Designing a minibinder against 6,7-dimethyl-8-ribityllumazine synthase

A tryptophan near the start of a helix is the most distinctive residue of this site on 6,7-dimethyl-8-ribityllumazine synthase, a riboflavin pathway enzyme from Gammaproteobacteria.

The target sequence: MSKEYFFDTKKLDQLDKSKLIFIVYSKWNAVLVNEMVEESKNTLNHYGFSNINLLEVPGAWEIPFGCLKAIEQGAKGIITFGVIIKGETPHFEIISNTSSQAIMDLSLQKNIPLVNGIIAANTYDQAQTRASSNRLNKGKEITQSLIEILDL

The starting 70-residue minibinder: GEEDEAAEIVRLMKQFFAAGLRLVEAKQAGDEAGIEAAKEEIIRLFYQLRELDPDYFNEEFKEFFFSALN

The predicted pose of the binder on its target:
């Protein structure tokens, strides 16, 4: 079964393009994270969304709090980006898993479209493959996922 | 042990996120007492987490987080 990945242009024209979208992203691993943020902005603009706020937080654990701040400021959709590489922080797996669970809990409890673009990888090269715009382009991929769920 | 410390970090992080949620809900409800109680709990939990992992819960994190409470 082929994956139906492209957006129906009729559906896209019906979306409220004025929705306030927050991109909440971590400061750590800035080269990879900023590339995803730029690709995310480009993707949003390509589909006609221009009401975009950026909110930087220090690390992945702070991303759920950035999301809380975005919600407080009226976000109608949230995209998160972070990169955590094994060995960079004590308790790498615990912090990564707990942060991701908190993000999902917020989405469900607040009924806000929210997509998790945090990359947890064993090596920098693995994270780079996921993040790079000329490879897997996580920035574009996760942003399209947000757009798909904006009115669900 | 390390496993006990990891479990404590997870427990405290979950309480910390729950308190953050209560803060947002109290603000939306105009519940001033709830706002102050949630802020106090968040601050208390931050310092408990810092005791367990001071390298991660450092001064830069503290400054960001406490400014975000406002």
């Amino acid at each position: 079964m082929s994956k139906e990945y492209f957006f129906d242009t009729k559906k896209l024209d019906q979306l409220d393009k004025s929705k306030l979208i927050f991109i909440v992203y971590s400061k750590w691993n800035a080269v990879l994270v900023n590339e995803m943020v730029e690709e995310s902005k480009n993707t949003l603009n390509h589909y006609g969304f221009s009401n975009i706020n950026l909110l930087e937080v220090p690390g992945a654990w702070e991303i759920p709090f950035g999301c809380l701040k975005a919600i407080e400021q009226g976000a109608k959709g949230i995209i998160t980006f972070g990169v955590i590489i094994k060995g960079e922080t004590p308790h790498f797996e615990i912090i990564s898993n707990t942060s991701s669970q908190a993000i999902m809990d917020l989405s469900l409890q607040k009924n806000i479209p929210l997509v998790n673009g945090i990359i947890a990888a064993n090596t920098y090269d693995q994270a780079q493959t996921r993040a790079s715009s000329n490879r897997l382009n996580k920035g574009k991929e996760i942003t399209q996922s947000l757009i798909e769920i904006l009115d669900l | 042990g390390e496993e006990d410390e990891a479990a404590e970090i997870v427990r405290l992080m979950k309480q910390f996120f729950a308190a953050g949620l209560r803060l947002v809900e109290a603000k939306q409800a105009g519940d001033e007492a709830g706002i102050e109680a949630a802020k106090e709990e968040i601050i208390r939990l931050f310092y408990q987490l810092r005791e367990l992992d001071p390298d991660y819960f450092n001064e830069e994190f503290k400054e960001f987080f406490f400014s975000a409470l406002n």

That tryptophan is the target's Trp61. The binder surrounds it with helix 1, helix 3 and the loop leading into helix 3. Every structure and outcome here reflects a computed view of the interface, not a laboratory measurement.

The first variant has leucine in place of the binder's Phe16, on helix 1, and serine in place of its Phe65, on helix 3. Predicted binding is about unchanged. Both original rings rest against the target's Phe65. Leucine keeps that contact while serine nearly loses it, so neither ring seems essential in this setting. The starting design stays.

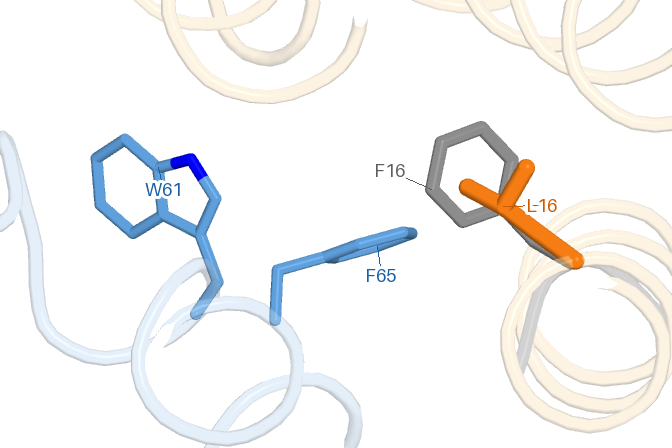
Leucine (orange) replaces binder Phe16 (gray) beside target Trp61 and Phe65 (blue). These views use one predicted model apiece and draw its polar contacts as dashes; the discussion ignores those that don't recur across predictions.

With tyrosine in place of Phe64 on helix 3, the target is expected to be bound about as well as by the starting design. Either ring lies against the target's Val57, Pro58 and Glu62, and the added hydroxyl finds no partner. Phenylalanine is retained.

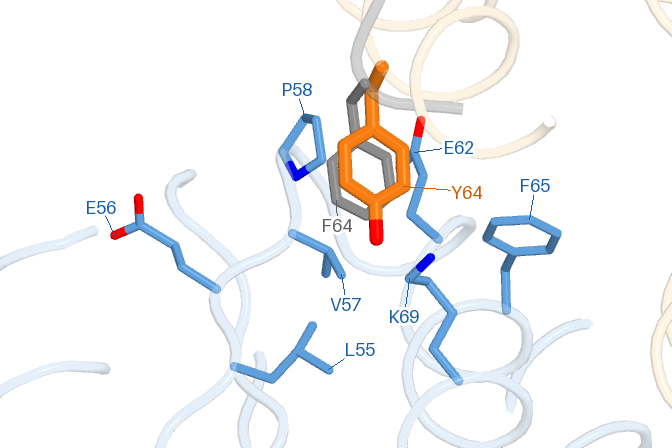
Tyrosine replaces binder Phe64 near target Val57, Pro58, Glu62 and Phe65.

A variant with glutamate in place of Leu21 on helix 1 ties with the start on predicted affinity. Leucine only grazes the target's Leu68, Leu106, Gln109 and Lys110, while glutamate settles against Leu68. This looks like an edge position that can accommodate a charge, but the mutation is not kept.

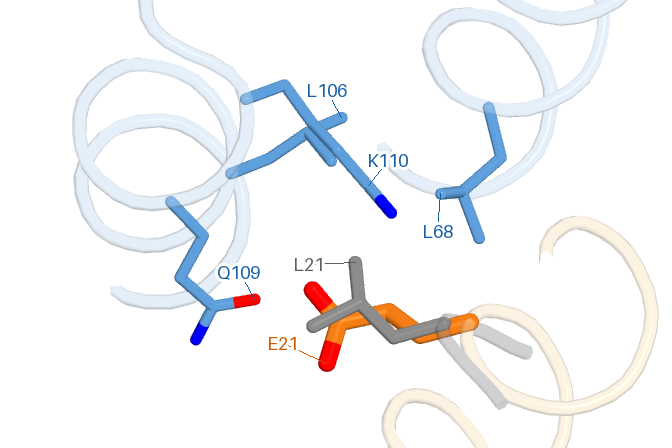
Glutamate replaces binder Leu21 near target Leu68, Leu106, Gln109 and Lys110.

Versus the start, a binder with tryptophan in place of Glu60 on helix 3 is modelled to bind about equally well. It trades a salt bridge to the target's Lys27 for packing against the target's Pro58. The two may be of similar worth, and glutamate remains.

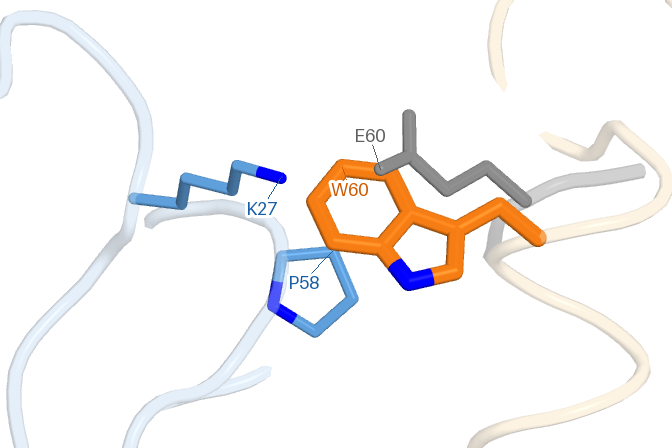
Tryptophan replaces binder Glu60 beside target Lys27 and Pro58.

Once histidine is in place of Asp53 in the binder's loop, predicted affinity is much the same. A hydrogen bond to the target's His91 gives way to packing against it, and the binder's Leu21 gains contact with the target's Leu68. The exchange appears even, so the start is still the best design so far.

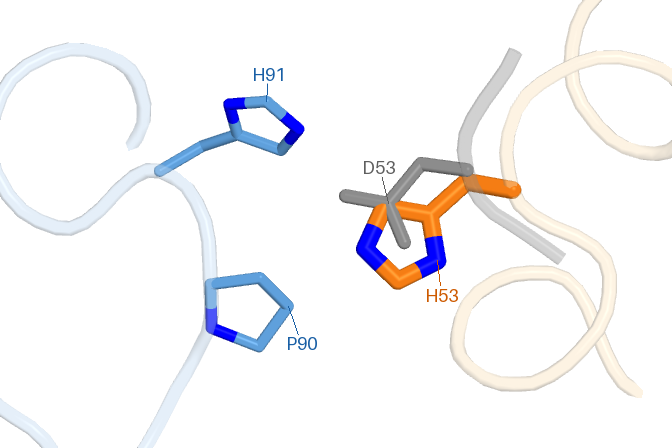
Histidine replaces binder Asp53 beside target Pro90 and His91.

Leucine in place of Ile9 together with aspartate in place of Glu25, both on helix 1, strengthens predicted binding. Isoleucine meets the target's His91, whereas leucine, which branches farther from the backbone, also reaches Ile94. Aspartate forms a salt bridge with the target's Lys110, which glutamate only brushes. Either mutation could be responsible, and both are carried forward.

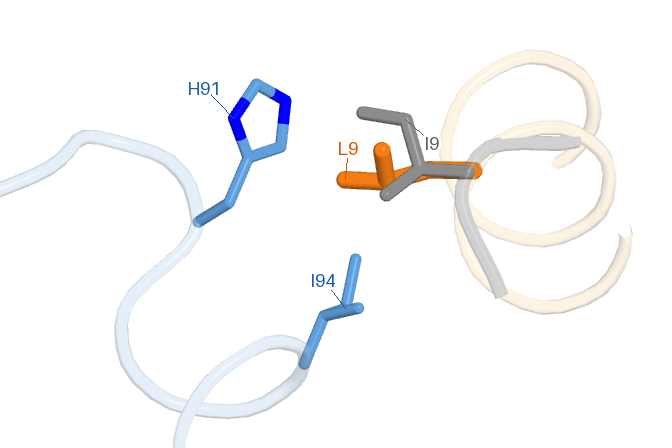
Leucine replaces binder Ile9 beside target His91 and Ile94.

With glutamate back in place of the binder's Asp25 and glycine in place of its Phe64, the target is expected to be bound worse than by the best design so far. Glutamate keeps the salt bridge to the target's Lys110 this time. Glycine gives up the target's Val57 and Glu62 and scarcely reaches Pro58, which also loses contact with the binder's Glu60. The missing ring is the likelier cause, though the mutations are not separated here. Both are dropped.

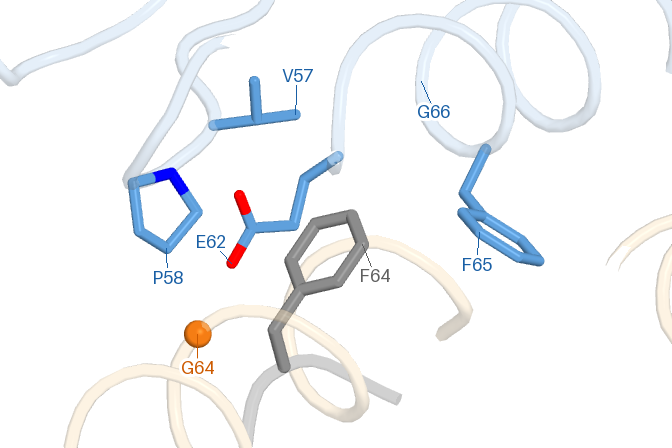
Glycine replaces binder Phe64 near target Val57, Pro58 and Glu62.

Against the best design so far, leucine in place of Met13 on helix 1 gives a tie in computed affinity. Leucine holds the target's Trp61 and Thr98 but not Ile95. The binder's Phe17 and Phe65 also slip off the target's Trp61 and Glu62, respectively. Leucine apparently fills enough of this hydrophobic space, but methionine stays.

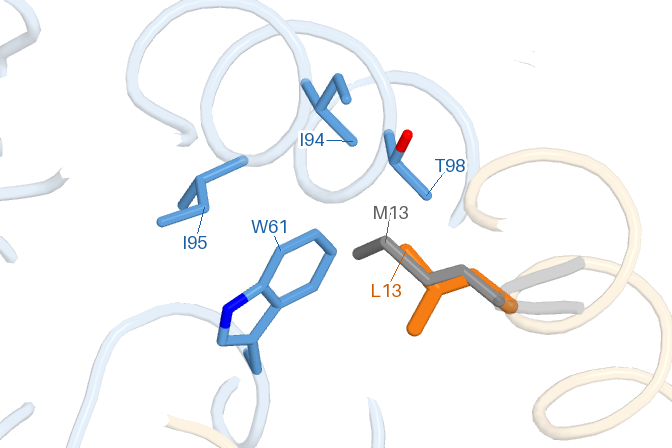
Leucine replaces binder Met13 among target Trp61, Ile94, Ile95 and Thr98.

A binder with isoleucine in place of the loop's Asp53 is predicted to bind about as well as the best design so far. The hydrogen bond to the target's His91 disappears, leaving only glancing contact with Pro90, His91 and Ile95, while helix 1 gains some contacts and loses others. As with histidine, that bond seems dispensable. Aspartate is retained.

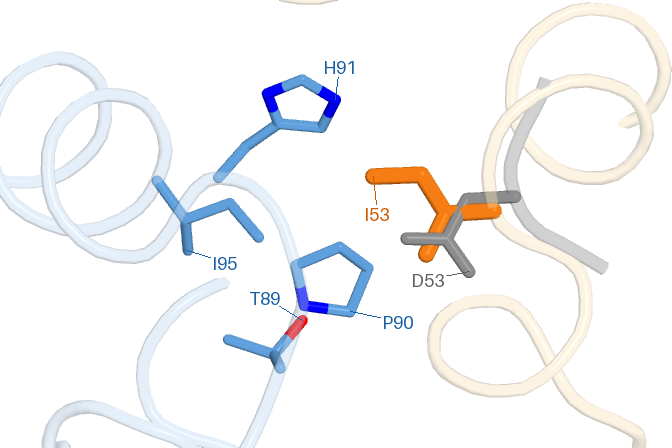
Isoleucine replaces binder Asp53 near target Thr89, Pro90, His91 and Ile95.

Once serine is in place of Leu9 on helix 1, predicted affinity is lower. Leucine covers the target's His91 and Ile94, which a small polar side chain would probably leave exposed. The variant cannot be placed reliably on the target, so no new contacts support that explanation. Leucine stays.

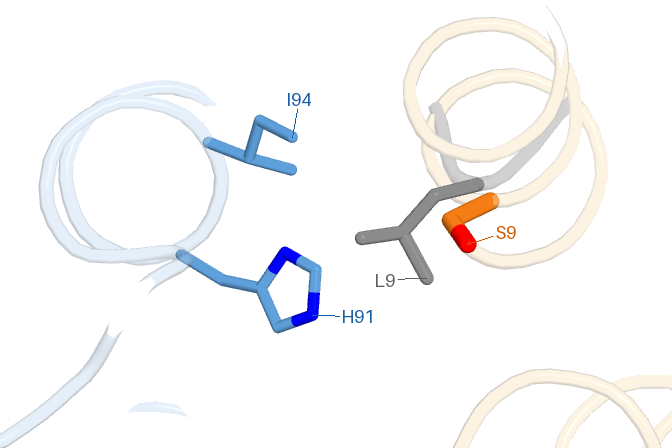
Serine replaces binder Leu9 beside target His91 and Ile94.

Phenylalanine in place of Ala68 on helix 3 strengthens modelled binding. Alanine makes no lasting contact, whereas the ring reaches the target's Phe65 and Leu68. It probably extends the buried hydrophobic surface toward the binder's C terminus. This variant becomes the best design so far.

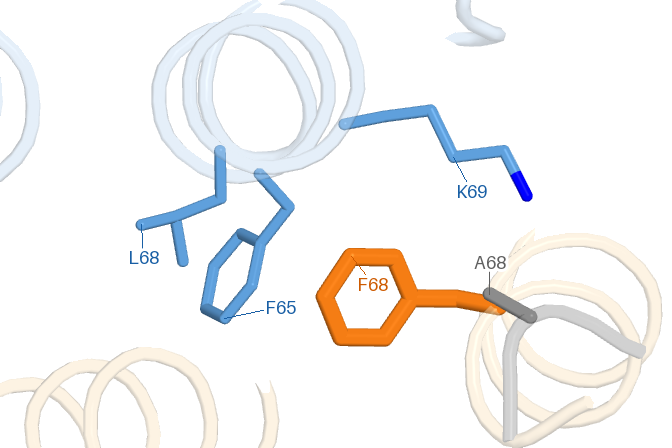
Phenylalanine replaces binder Ala68 beside target Phe65, Leu68 and Lys69.

With methionine in place of Gly20 on helix 1 and lysine in place of Phe64 on helix 3, the target is expected to be bound far worse. Glycine sits just within reach of the target's Phe65 and Leu68, and the ring now covers the target's Val57, Pro58, Glu62 and Phe65. Methionine may crowd the interface, or lysine may bury a charge, but the modelled arrangement is too uncertain to tell. Neither is kept.

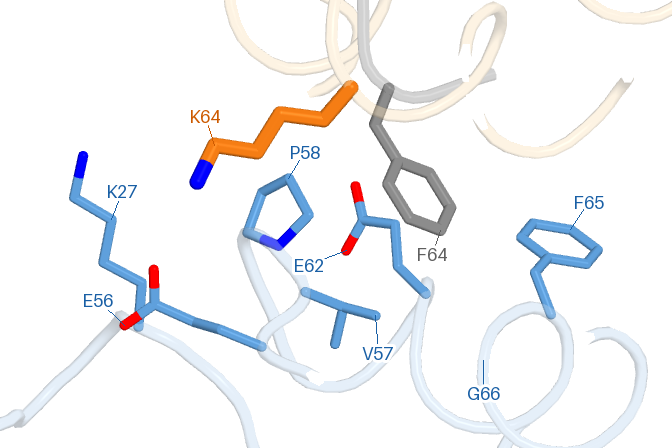
Lysine replaces binder Phe64 near target Val57, Pro58, Glu62 and Phe65.

A variant with only valine in place of the binder's Phe64 loses heavily on predicted affinity. Of the ring's target partners, valine keeps just Pro58. Nearby, the binder's Phe65 leaves the target's Glu62, and its Phe68 exchanges the target's Leu68 for Lys69. Valine seems too short to span this patch, and the ring stays.

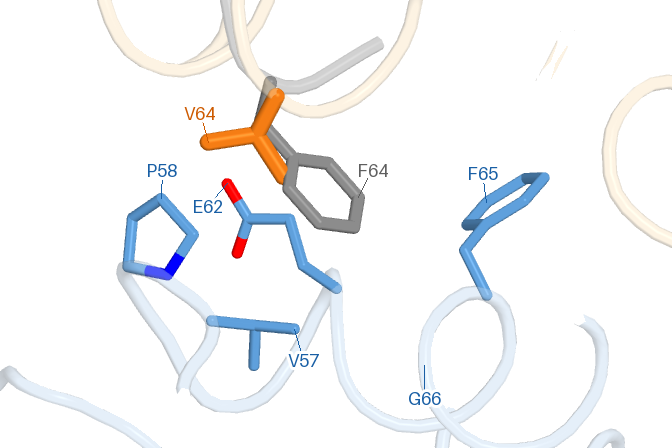
Valine replaces binder Phe64 near target Val57, Pro58, Glu62 and Phe65.

Versus the best design so far, a variant with valine in place of Phe17 on helix 1 and tyrosine in place of Phe61 on helix 3 is computed to bind worse. Phe17 spans the target's Trp61, Pro64, Phe65, Leu68, Ala102 and Leu106, while valine reaches only Leu106. Tyrosine keeps the target's Glu62 but loses Trp61, and other contacts shift along helix 1 and the loop. An underfilled pocket is a plausible cause, but neither mutation is tested alone. Both are set aside.

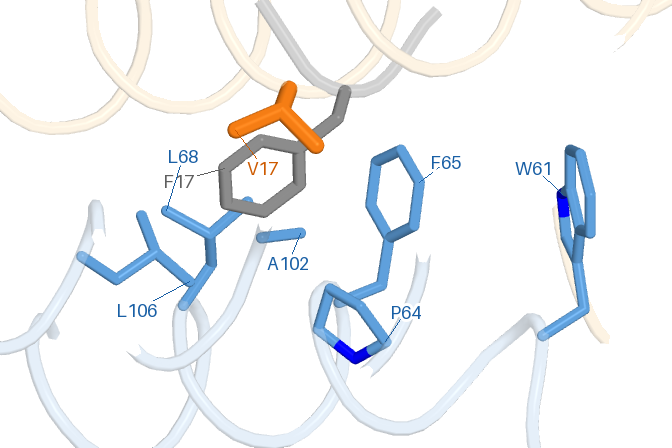
Valine replaces binder Phe17 among target Trp61, Pro64, Phe65, Leu68, Ala102 and Leu106.

Once valine is in place of the binder's Met13, predicted affinity falls. Valine retains the target's Thr98 but loses Ile95 and Trp61. The binder's Phe17 also leaves Trp61, its Tyr56 loses a hydrogen bond to that residue's backbone, and its Glu60 loses its salt bridge. New contacts with the target's Lys69 and Lys110 apparently do not compensate. Since leucine is tolerated, enough length to reach the tryptophan seems to matter. Methionine remains.

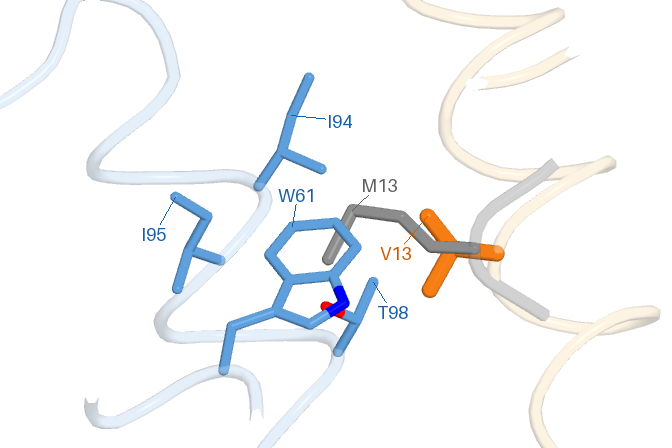
Valine replaces binder Met13 among target Trp61, Ile94, Ile95 and Thr98.

Tyrosine in place of the binder's Phe64, tried again on the current design, weakens predicted binding. It hydrogen bonds to the backbone of the target's Gly66 and keeps Val57, but lets go of Pro58, Glu62 and Phe65. The same mutation is neutral in the starting design, so context evidently matters, perhaps because the binder's Phe68 now sits one turn away. Phenylalanine is kept.

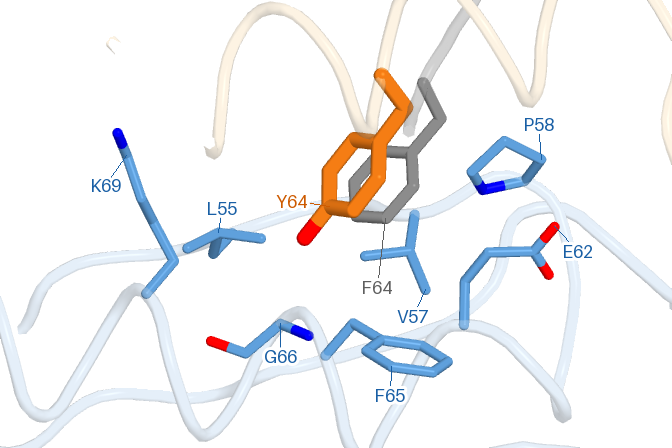
Tyrosine replaces binder Phe64 near target Val57, Pro58, Glu62, Phe65 and Gly66.

Against the best design so far, valine in place of Phe61 on helix 3 wins on predicted affinity by a wide margin. The ring lies against the target's Trp61 and Glu62, while valine meets Trp28 and Glu62. The binder's Phe16 now reaches the target's Trp61, and its Tyr56 gains a hydrogen bond to the target's Glu62. Less bulk may let these neighbors seat better, outweighing a close approach of like charges between binder Lys27 and target Lys69. Valine is carried forward.

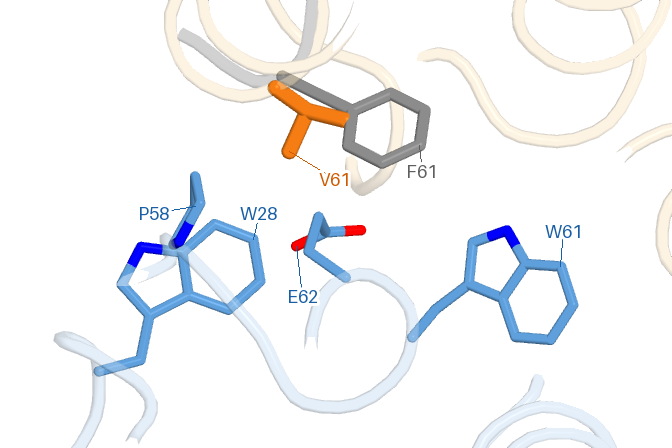
Valine replaces binder Phe61 among target Trp28, Pro58, Trp61 and Glu62.

Versus that design, a variant with glutamine in place of Phe16 on helix 1 is predicted to bind better. Glutamine still lies against the target's Phe65, but hydrogen bonds to Trp61 where the ring only packs. The backbone of the binder's Phe68 also gains a hydrogen bond to the target's Lys69. An amide can pair with tryptophan's indole NH, which may explain the gain. Glutamine is kept.

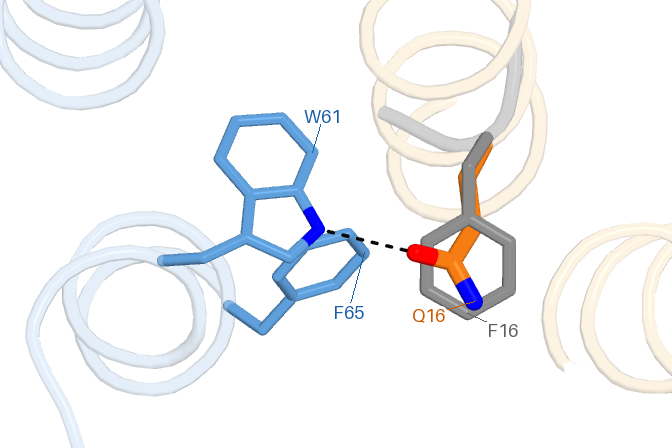
Glutamine replaces binder Phe16 beside target Trp61 and Phe65.

This last variant is the best overall. It differs from the start by Leu9, Gln16, Asp25, Val61 and Phe68, is predicted to bind far better, and has a confidently modelled interface.

Its sequence: GEEDEAAELVRLMKQQFAAGLRLVDAKQAGDEAGIEAAKEEIIRLFYQLRELDPDYFNEEVKEFFFSFLN

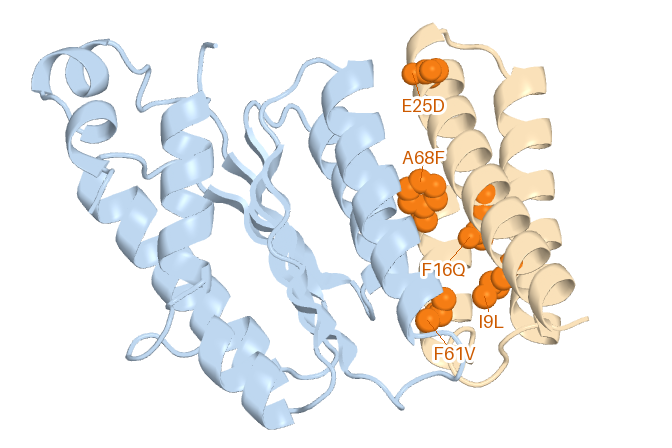
The final complex, with the target pale blue, the binder pale orange and side chains that differ from the start as orange spheres.

For this target, the predictions favor a hydrophobic core fitted around its Trp61 and Phe65. On binder helix 1, that means leucine at 9 against target His91 and Ile94, methionine or leucine at 13 to reach the tryptophan, and probably a large ring at 17. On helix 3, it means phenylalanine at 64 across target Val57, Pro58, Glu62 and Phe65, another at 68 against target Phe65 and Leu68, and a compact valine at 61.

Around that core, the favored design has glutamine at 16 hydrogen bonding to target Trp61, tyrosine at 56 bonding to target Glu62 and the nearby backbone, and aspartate at 25 paired with target Lys110. Binder positions 21, 53 and 60 tolerate the substitutions tried. The predictions argue against serine at 9, valine at 13, phenylalanine at 61 and replacing the phenylalanine at 64.